# Editing a nanobody against MJ0961

The target is the MCM-like protein MJ0961 from Methanocaldococcus jannaschii.

Target sequence: RNEELIETLNELGRKKNIIDILSNYLISQIKGYELVKKAIFLQQIKGAFKFLPDGTPLRRDSHILLITDPGIGKSTMLRRIARLFPQNAYASVTTATGGGLTAIVTREATEIGDGWVVKPGVFVRANEGTACIDELTVDKNVMKYILEAMESQTIHVNKGGINVKLPARCAVLAACNPKRGRFDRNLTVIEQIDIPAPLLSRFDLIFPLMDKPNRKSDEEIAEHILNTHIETATKDYKILGAIDIDGITVDEKLLKYYIIYARSCAYIEENQDLYLGEFDETKLIMPYLTDKAKKMIKKYYLEMRKLGEGDNPIPITARQLEAIIRIAEMHAKARLSDKVEDVDAEVAISIIDDCLKQVAYD

Starting nanobody, numbered sequentially along the chain: EVQLVESGGGVVQPGGSLRLSCAASGFTFRDYQLNWYRQAAGIERELIASIDTIGDTNYVKSVKGRFTISRDNSENTMYLQMNSLRAEDTGLYYCATDHWSWLTGSEYEHWGQGTLVTVSS

Here is the predicted structure of the unmutated complex.
């Protein structure tokens, strides 16, 4: 039974287009935006577990910011990701406080008087998962809490005899509208982002999603919707919202299993024995970066560093180099590979390059 | 200037009901926990009910099931619905804000002047 599932997952991983197929299935509510969907799918896979010499874990999560015109479906997308796993969570800054997102520290009655109590917020509940934060720009005071939570990935409470550190190691998928509610084509993307530079710099990927009138795109959207209804009607109605990949029926449950299988690197034979005993993530074997992939990433980074003086409103730094590596690791894991190869580096670079060009493009 | 103004106190028979209000101004109401405290003659002030920023409530054992705290963030007002009142509930009722920010390390504390509730036959 478990062996049959593993065989199915491995067969899926051998499909050349599997990442494109699964990312579109994950976010099927929106037509187009293939790089955005791929980035969000890879975000769910997470990078490799790696540690500094002092035992401190390196960040394996990439943070994504969506800046959208109204009507694109950003809230639907965020809620979809929030429901994907129990450890994922959704919050809107319009209804949340800084404490509600991070940690609430309040007084409550006790048998001997009042005392301080700590209640975990969204970032703590989303530890090891994804925090989906909607309407990011609505409250500047709340942004201060978000910045600190993202920077430190812990929330330290030392009050009234309570001394706790709450882990908040989560990926962030955030969304907002432009400053004036809709993109103005006479302004650059960066000019329309109402987020302080320290917080903005915490996002590895910034995607502008503009609602552009386009008769060809509208026809493609209409055809997609019509084809979905036709295909749904010709399939077993009990498997609504499933797709077929070479005789394998992929539904929500199998998608979740695939993501977990890729995330854990359980497809690597040496890791399978760890699941039979006491599980220790620090002992997992991770995909390794090939010389070819390393050279490709290094070349791109150095070239972009040369162009960064005066040209790029968001200059390439060591932080972006680390982001490219994480995304390449995610891609290698998503195709169930024990190697981060040049194909993985190419995809990671194309995602980062597309983000930088859209933000810097006039 | 921060202000907390209680109202709705008065004289009521045992078993009766009262609704206390606390009108707030001078601060961002939705960001703070709100509390009701009670002080009977000769006794230290005690926390009896609290409502945090997400609406979770907490009550001392002696009022649980009889009192209901609520807040209306659009009106900057907190309420205490007191049912099945007892002679022991007689006292001065205060609304207060006190909370602590893990981010800044700051404690925010403000008190109203109180409203008297007397339960007598």
């Amino acid at each position: 039974r478990n062996e049959e599932l593993i065989e199915t997952l491995n067969e899926l991983g051998r499909k050349k287009n599997i990442i494109d197929i699964l990312s579109n299935y994950l976010i099927s509510q929106i037509k187009g935006y293939e790089l955005v969907k791929k980035a969000i799918f890879l975000q769910q896979i997470k990078g490799a577990f790696k540690f500094l010499p002092d035992g401190t874990p390196l960040r394996r999560d990439s943070h994504i910011l969506l800046i959208t015109d109204p009507g694109i479906g950003k809230s639907t997308m965020l809620r979809r990701i929030a429901r994907l796993f129990p450890q994922n969570a959704y919050a809107s800054v319009t209804t949340a406080t800084g404490g509600g997102l991070t940690a609430i520290v309040t007084r409550e009655a006790t048998e001997i008087g009042d005392g301080w109590v700590v209640k975990p917020g969204v970032f703590v509940r989303a530890n090891e998962g994804t925090a989906c934060i909607d309407e990011l720009t609505v409250d500047k005071n709340v942004m201060k809490y978000i910045l600190e939570a993202m920077e430190s990935q812990t929330i330290h409470v030392n009050k009234g005899g309570i001394n706790v550190k709450l882990p908040a190691r989560c990926a962030v998928l955030a969304a907002c509208n432009p400053k004036r509610g809709r993109f103005d084509r006479n302004l650059t993307v960066i000019e329309q982002i109402d987020i302080p530079a320290p917080l903005l710099s915490r996002f590895d990927l910034i995607f502008p999603l503009m609602d552009k009138p386009n008769r060809k795109s509208d026809e493609e959207i209409a055809e997609h919707i019509l084809n979905t209804h036709i295909e749904t009607a010709t399939k077993d109605y009990k498997i609504l919202g499933a797709i077929d990949i070479d005789g394998i029926t992929v539904d929500e449950k199998l998608l979740k299993y695939y993501i977990i299988y890729a995330r854990s690197c359980a497809y690597i034979e040496e890791n399978q024995d760890l699941y039979l005993g006491e599980f220790d993530e620090t002992k997992l074997i991770m995909p390794y970066l090939t010389d070819k992939a390393k050279k490709m990433i290094k070349k791109y980074y150095l070239e972009m560093r040369k162009l960064g003086e005066g040209d790029n409103p968001i200059p390439i730094t060591a932080r972006q180099l680390e982001a490219i590596i994480r995304i390449a690791e995610m891609h290698a894991k998503a195709r169930l590979s024990d190697k981060v190869e040049d194909v993985d580096a190419e995809v990671a670079i194309s995602i980062i390059d597309d983000c930088l060009k859209q933000v810097a493009y006039d | 200037e921060v202000q907390l103004v209680e109202s709705g106190g008065g004289v009521v028979q045992p078993g009766g009901s009262l609704r206390l209000s606390c009108a707030a101004s001078g601060f961002t109401f939705r960001d703070y926990q709100l509390n009701w405290y009670r002080q009977a003659a000769g006794i230290e002030r005690e926390l009896i009910a609290s409502i945090d920023t997400i609406g979770d409530t907490n009550y001392v054992k002696s009022v649980k099931g009889r009192f209901t705290i609520s807040r209306d963030n659009s009106e900057n007002t907190m309420y205490l619905q007191m049912n099945s009142l007892r002679a022991e509930d007689t006292g001065l009722y205060y609304c207060a804000t006190d909370h602590w920010s893990w981010l800044t390390g700051s404690e925010y504390e403000h008190w109203g002047q109180g409203t008297l509730v007397t339960v007598s036959s």

Every structure and binding outcome here comes from prediction, and none has been measured.

## The CDRs along the target's V105–R107 strand

The first design combines Q33->E in CDR1 with S101->I in CDR3. Binder Q33 rests against target T106 and hydrogen-bonds to the R107 backbone, while binder S101 hydrogen-bonds to target Y145. In predicted binding, this variant greatly underperforms the starting nanobody. No reliable pose emerges, so neither edit can be singled out, and both are dropped.

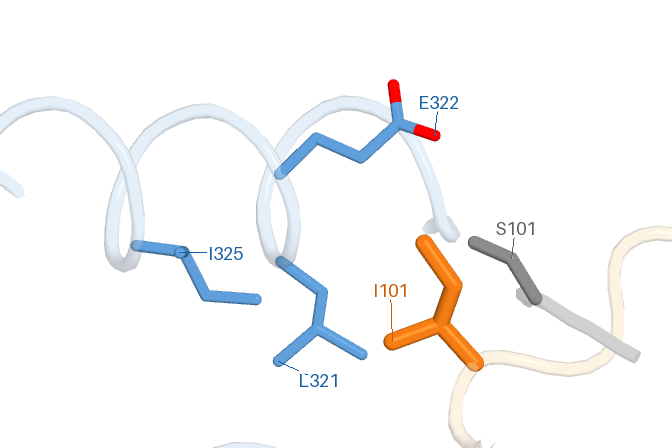
S101->I with target L321, E322 and I325, the old binder overlaid on the new pose (old side chain gray, new orange, target residues blue). Each close-up shows one of several predicted models, with close polar atoms joined by dashes; the text goes by what most predictions agree on, which may be fewer bonds.

The next design pairs H99->V with S101->E in CDR3. Binder H99 only grazes target V105 and W116, and S101 bonds to target Y145. With these edits in place, the nanobody is expected to bind far worse than the start. It cannot be placed with confidence, leaving the cause open.

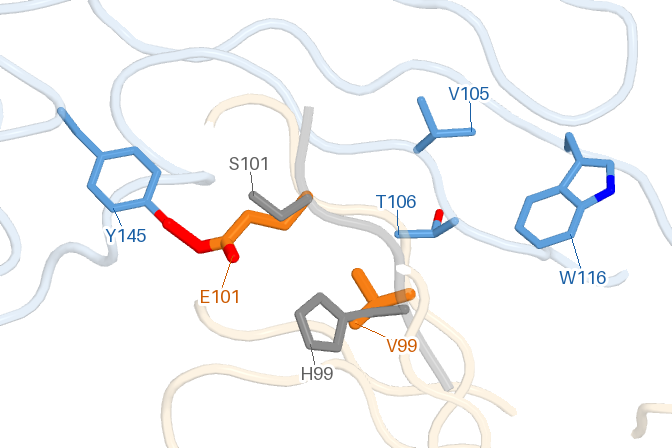
H99->V and S101->E with target V105, T106, W116 and Y145.

Q33->S shortens the side chain beside target T106 and R107, while S50->Q lengthens a CDR2 residue with no consistent target contact. Predicted binding trails far behind that of the start. Again there is no dependable pose to explain the result, and the starting nanobody remains the best design so far.

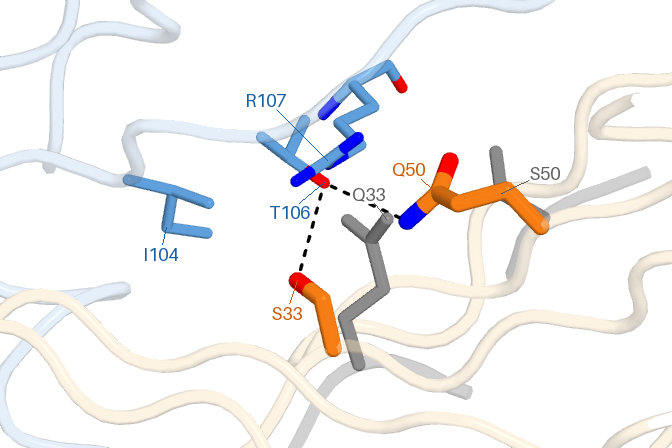
Q33->S and S50->Q with target I104, T106 and R107.

Another design joins I54->Y in CDR2 to S101->D. Binder I54 has no stable partner on the target, whereas S101 has its bond to target Y145. This nanobody is predicted to bind more strongly than the start, and both edits are carried forward. D101 keeps the hydrogen bond and also lies against target Y145, while Y54 brushes target G100 and I104. A short carboxylate may suit the target tyrosine's hydroxyl, but either edit could account for the gain.

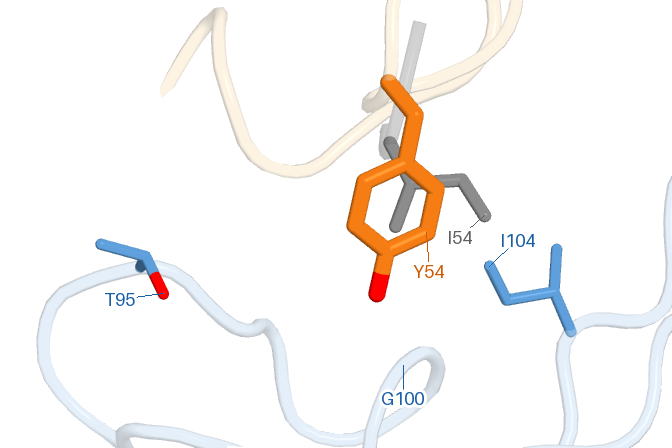
I54->Y with target T95, G100 and I104.

Q33->Y puts an aromatic ring where glutamine meets target T106 and the R107 backbone. The variant's modelled binding roughly parallels that of the best design so far, so Q33 stays. Y33 loses the backbone bond but reaches target T106, E108 and V117. Binder R30 gains bonds to target T95, and target K119 switches its salt bridge from binder D52 to D31. The gains and losses may cancel.

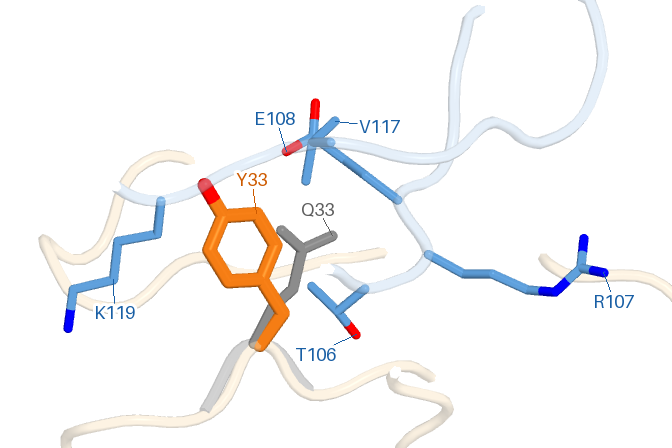
Q33->Y with target T106, R107, E108, V117 and K119, the old binder overlaid on the new pose.

W100->D replaces a CDR3 tryptophan that lies against target V105, W116, V157 and K159 and shares a main-chain hydrogen bond with V105. With this edit, the nanobody is expected to bind worse than the best design so far. D100 preserves the main-chain bond, touches target I104 and bonds to T97, but gives up the ring's contacts. A small, charged side chain probably covers this largely nonpolar patch poorly.

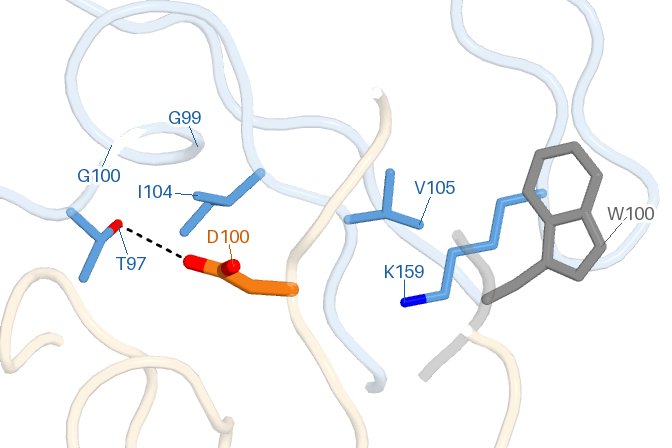
W100->D with target T97, I104, V105 and K159, the old binder overlaid on the new pose.

N35->F enlarges a CDR1 residue that only just reaches target R107. Computed binding surpasses that of the best design so far, and the edit is kept. F35 settles against the arginine, whose long chain and flat guanidinium group plausibly suit an aromatic neighbor. Other changes may also matter: binder R30 gains contacts with target A96, T97 and D139, while binder Q33, N58 and D98 lose hydrogen bonds.

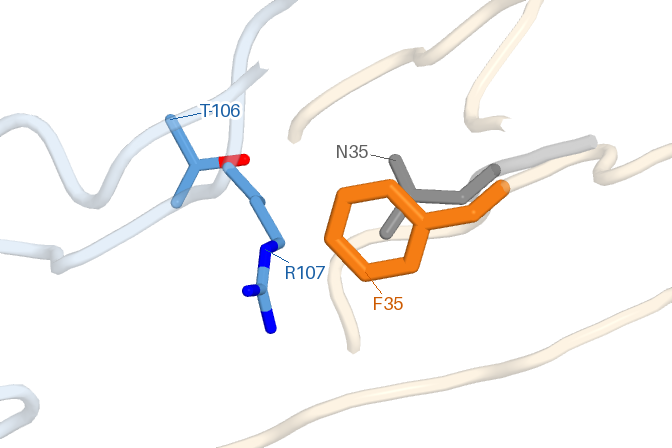
N35->F with target T106 and R107.

## CDR3 and CDR2 at target E148, K119 and K159

W102->Y alters the CDR3 ring that nestles among target T102, E148, A149 and I155. This nanobody is predicted to bind more weakly than the best design so far, so W102 stays. Y102 exchanges target A149 for Y145 and hydrogen-bonds to S152 and the T154 backbone, while binder R30 loses its salt bridge to target D139. The added polar bonds apparently do not make up for tryptophan's broader surface.

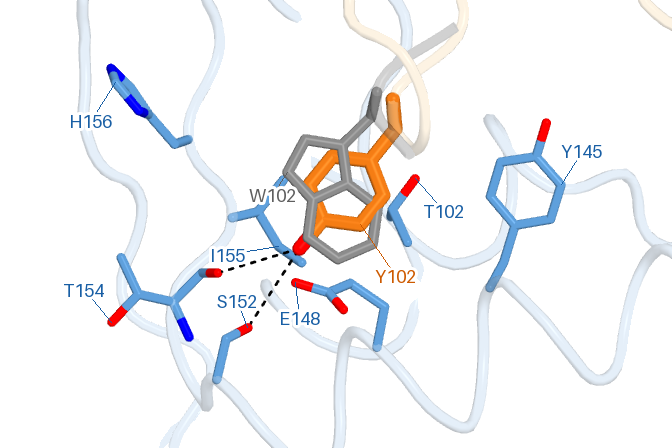
W102->Y with target T102, Y145, E148, S152, T154 and I155.

D52->Y removes a CDR2 aspartate that touches target I104 and forms a salt bridge with K119. In predicted binding, the variant substantially underperforms the best design so far and is set aside. Y52 instead meets target T106 and bonds to the R107 backbone, and binder R30 loses its contacts with target A96, T97 and D139. The missing charge, the extra bulk or both could be responsible.

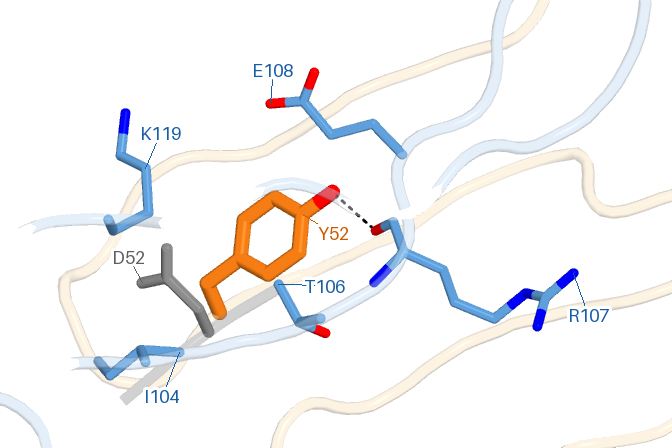
D52->Y with target I104, T106, R107 and K119.

W100->I substitutes a branched aliphatic side chain for the ring now resting on target V105, V157 and K159. With isoleucine here, the nanobody is expected to bind far worse than the best design so far. No trustworthy pose is available to interpret, but the result suggests that hydrophobicity alone is insufficient at this position.

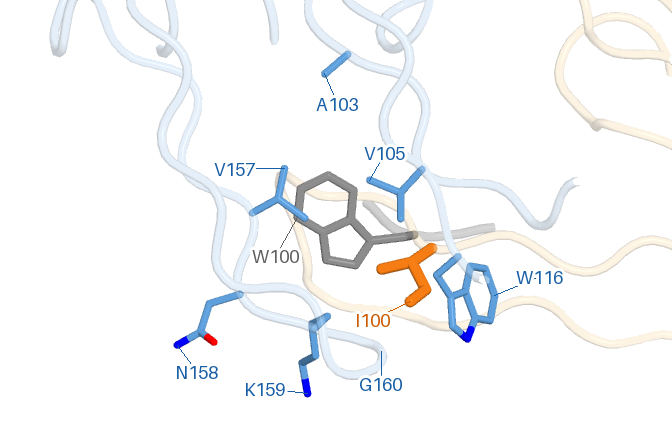
W100->I with target V105, W116, V157 and K159.

W100->Y changes the same tryptophan, beside target V105, V157 and K159, to a smaller ring bearing a hydroxyl. Modelled binding exceeds that of the best design so far, and the edit is carried forward. Y100 retains those partners, adds target N158 and hydrogen-bonds to its backbone. Nearby, binder W102 gains a bond to target T102 and loses contact with A149. Together with the aspartate and isoleucine results, this suggests that the site favors a flat aromatic ring, with tyrosine adding a well-placed polar group.

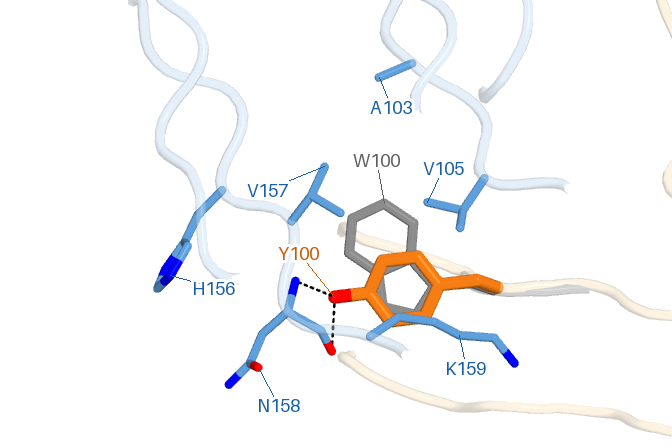
W100->Y with target V105, V157, N158 and K159.

## CDR2 around target I104

Y54->Q replaces a tyrosine that by now lies against target G100, I104 and K119 and bonds to the backbones of G100 and P120. This nanobody is predicted to bind about as strongly as the best design so far, which keeps Y54. Q54 still contacts target G100 and I104. Binder T53 picks up target T97, while binder D56 loses its salt bridge to target K119. The ring seems dispensable, perhaps because neighboring contacts compensate.

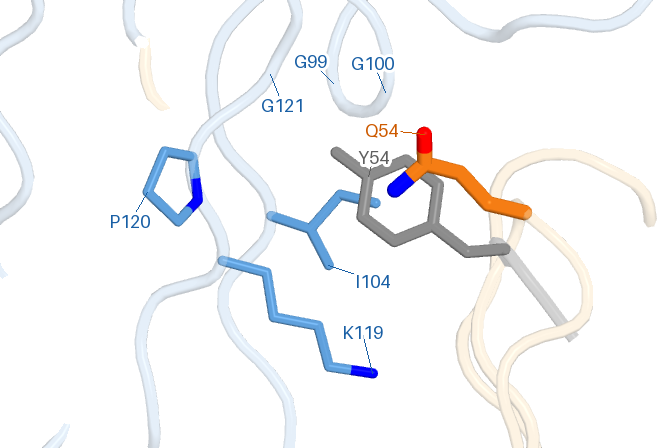
Y54->Q with target G100, I104, K119 and P120.

T53->N and Y59->I change lightly engaged CDR2 residues: T53 skims target T97 and I104, and Y59 skims target A109. Computed binding falls far behind that of the best design so far, and neither edit is kept. N53 only brushes target I104, and I59 has no lasting contact. The pose shifts, and binder framework residue L47 loses target R107 and E108. One or both original residues may support the shape of CDR2, though their effects cannot be separated.

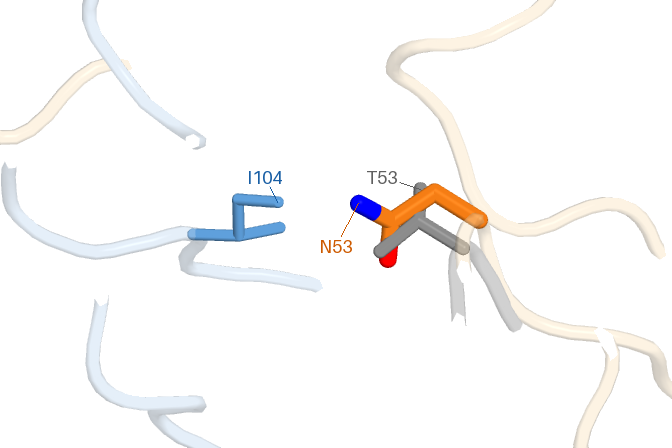
T53->N with target I104, the old binder overlaid on the new pose.

D52->S puts a small, neutral residue in place of the aspartate that contacts target I104 and pairs with K119. With serine here, the nanobody is expected to bind far worse than the best design so far, so D52 stays. S52 scarcely reaches target K119, and binder L47 again loses target R107 and E108. Since small and large neutral replacements both fare badly, the lost charge is a likelier explanation than crowding.

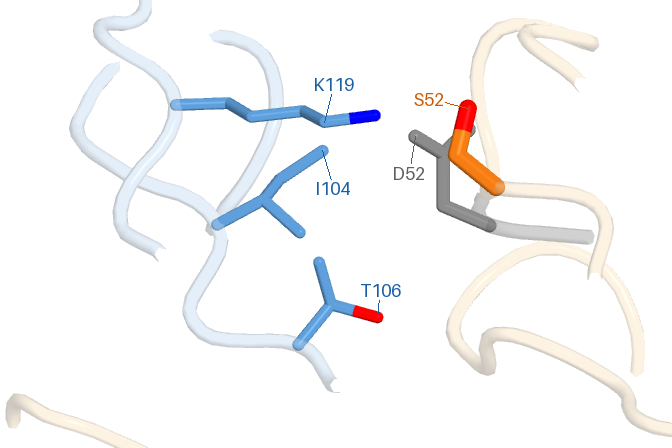
D52->S with target I104, T106 and K119.

## The whole interface

The best design overall carries N35->F, I54->Y, W100->Y and S101->D. It has a confidently modelled interface and is predicted to bind far better than the start.

Final sequence: EVQLVESGGGVVQPGGSLRLSCAASGFTFRDYQLFWYRQAAGIERELIASIDTYGDTNYVKSVKGRFTISRDNSENTMYLQMNSLRAEDTGLYYCATDHYDWLTGSEYEHWGQGTLVTVSS

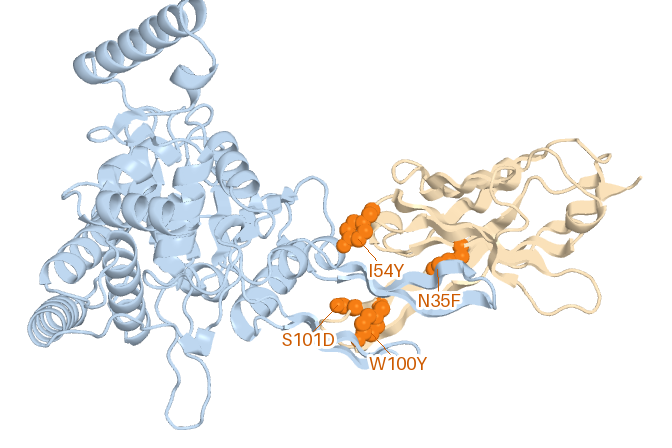
The final complex, with the target pale blue, the binder pale orange and side chains that differ from the start as orange spheres.

The predictions favor a binder whose CDR3 presents aromatic rings: tyrosine at 100 against target V105 and V157–K159, and tryptophan at 102 among target T102, E148 and I155. They also favor phenylalanine at binder position 35 beside target R107, and aspartate at 52 opposite target K119. Binder D101, bonded to target Y145, and binder Y54 are supported only as a pair. Positions 33 and 54 each accept glutamine or tyrosine.

The edits to avoid, by these predictions, are those that remove the charge at binder position 52, replace the ring at 100 with a small acidic or aliphatic side chain, or shrink W102 to tyrosine. Changing binder T53 and Y59 together also calls for caution, even though they make little direct contact with the target.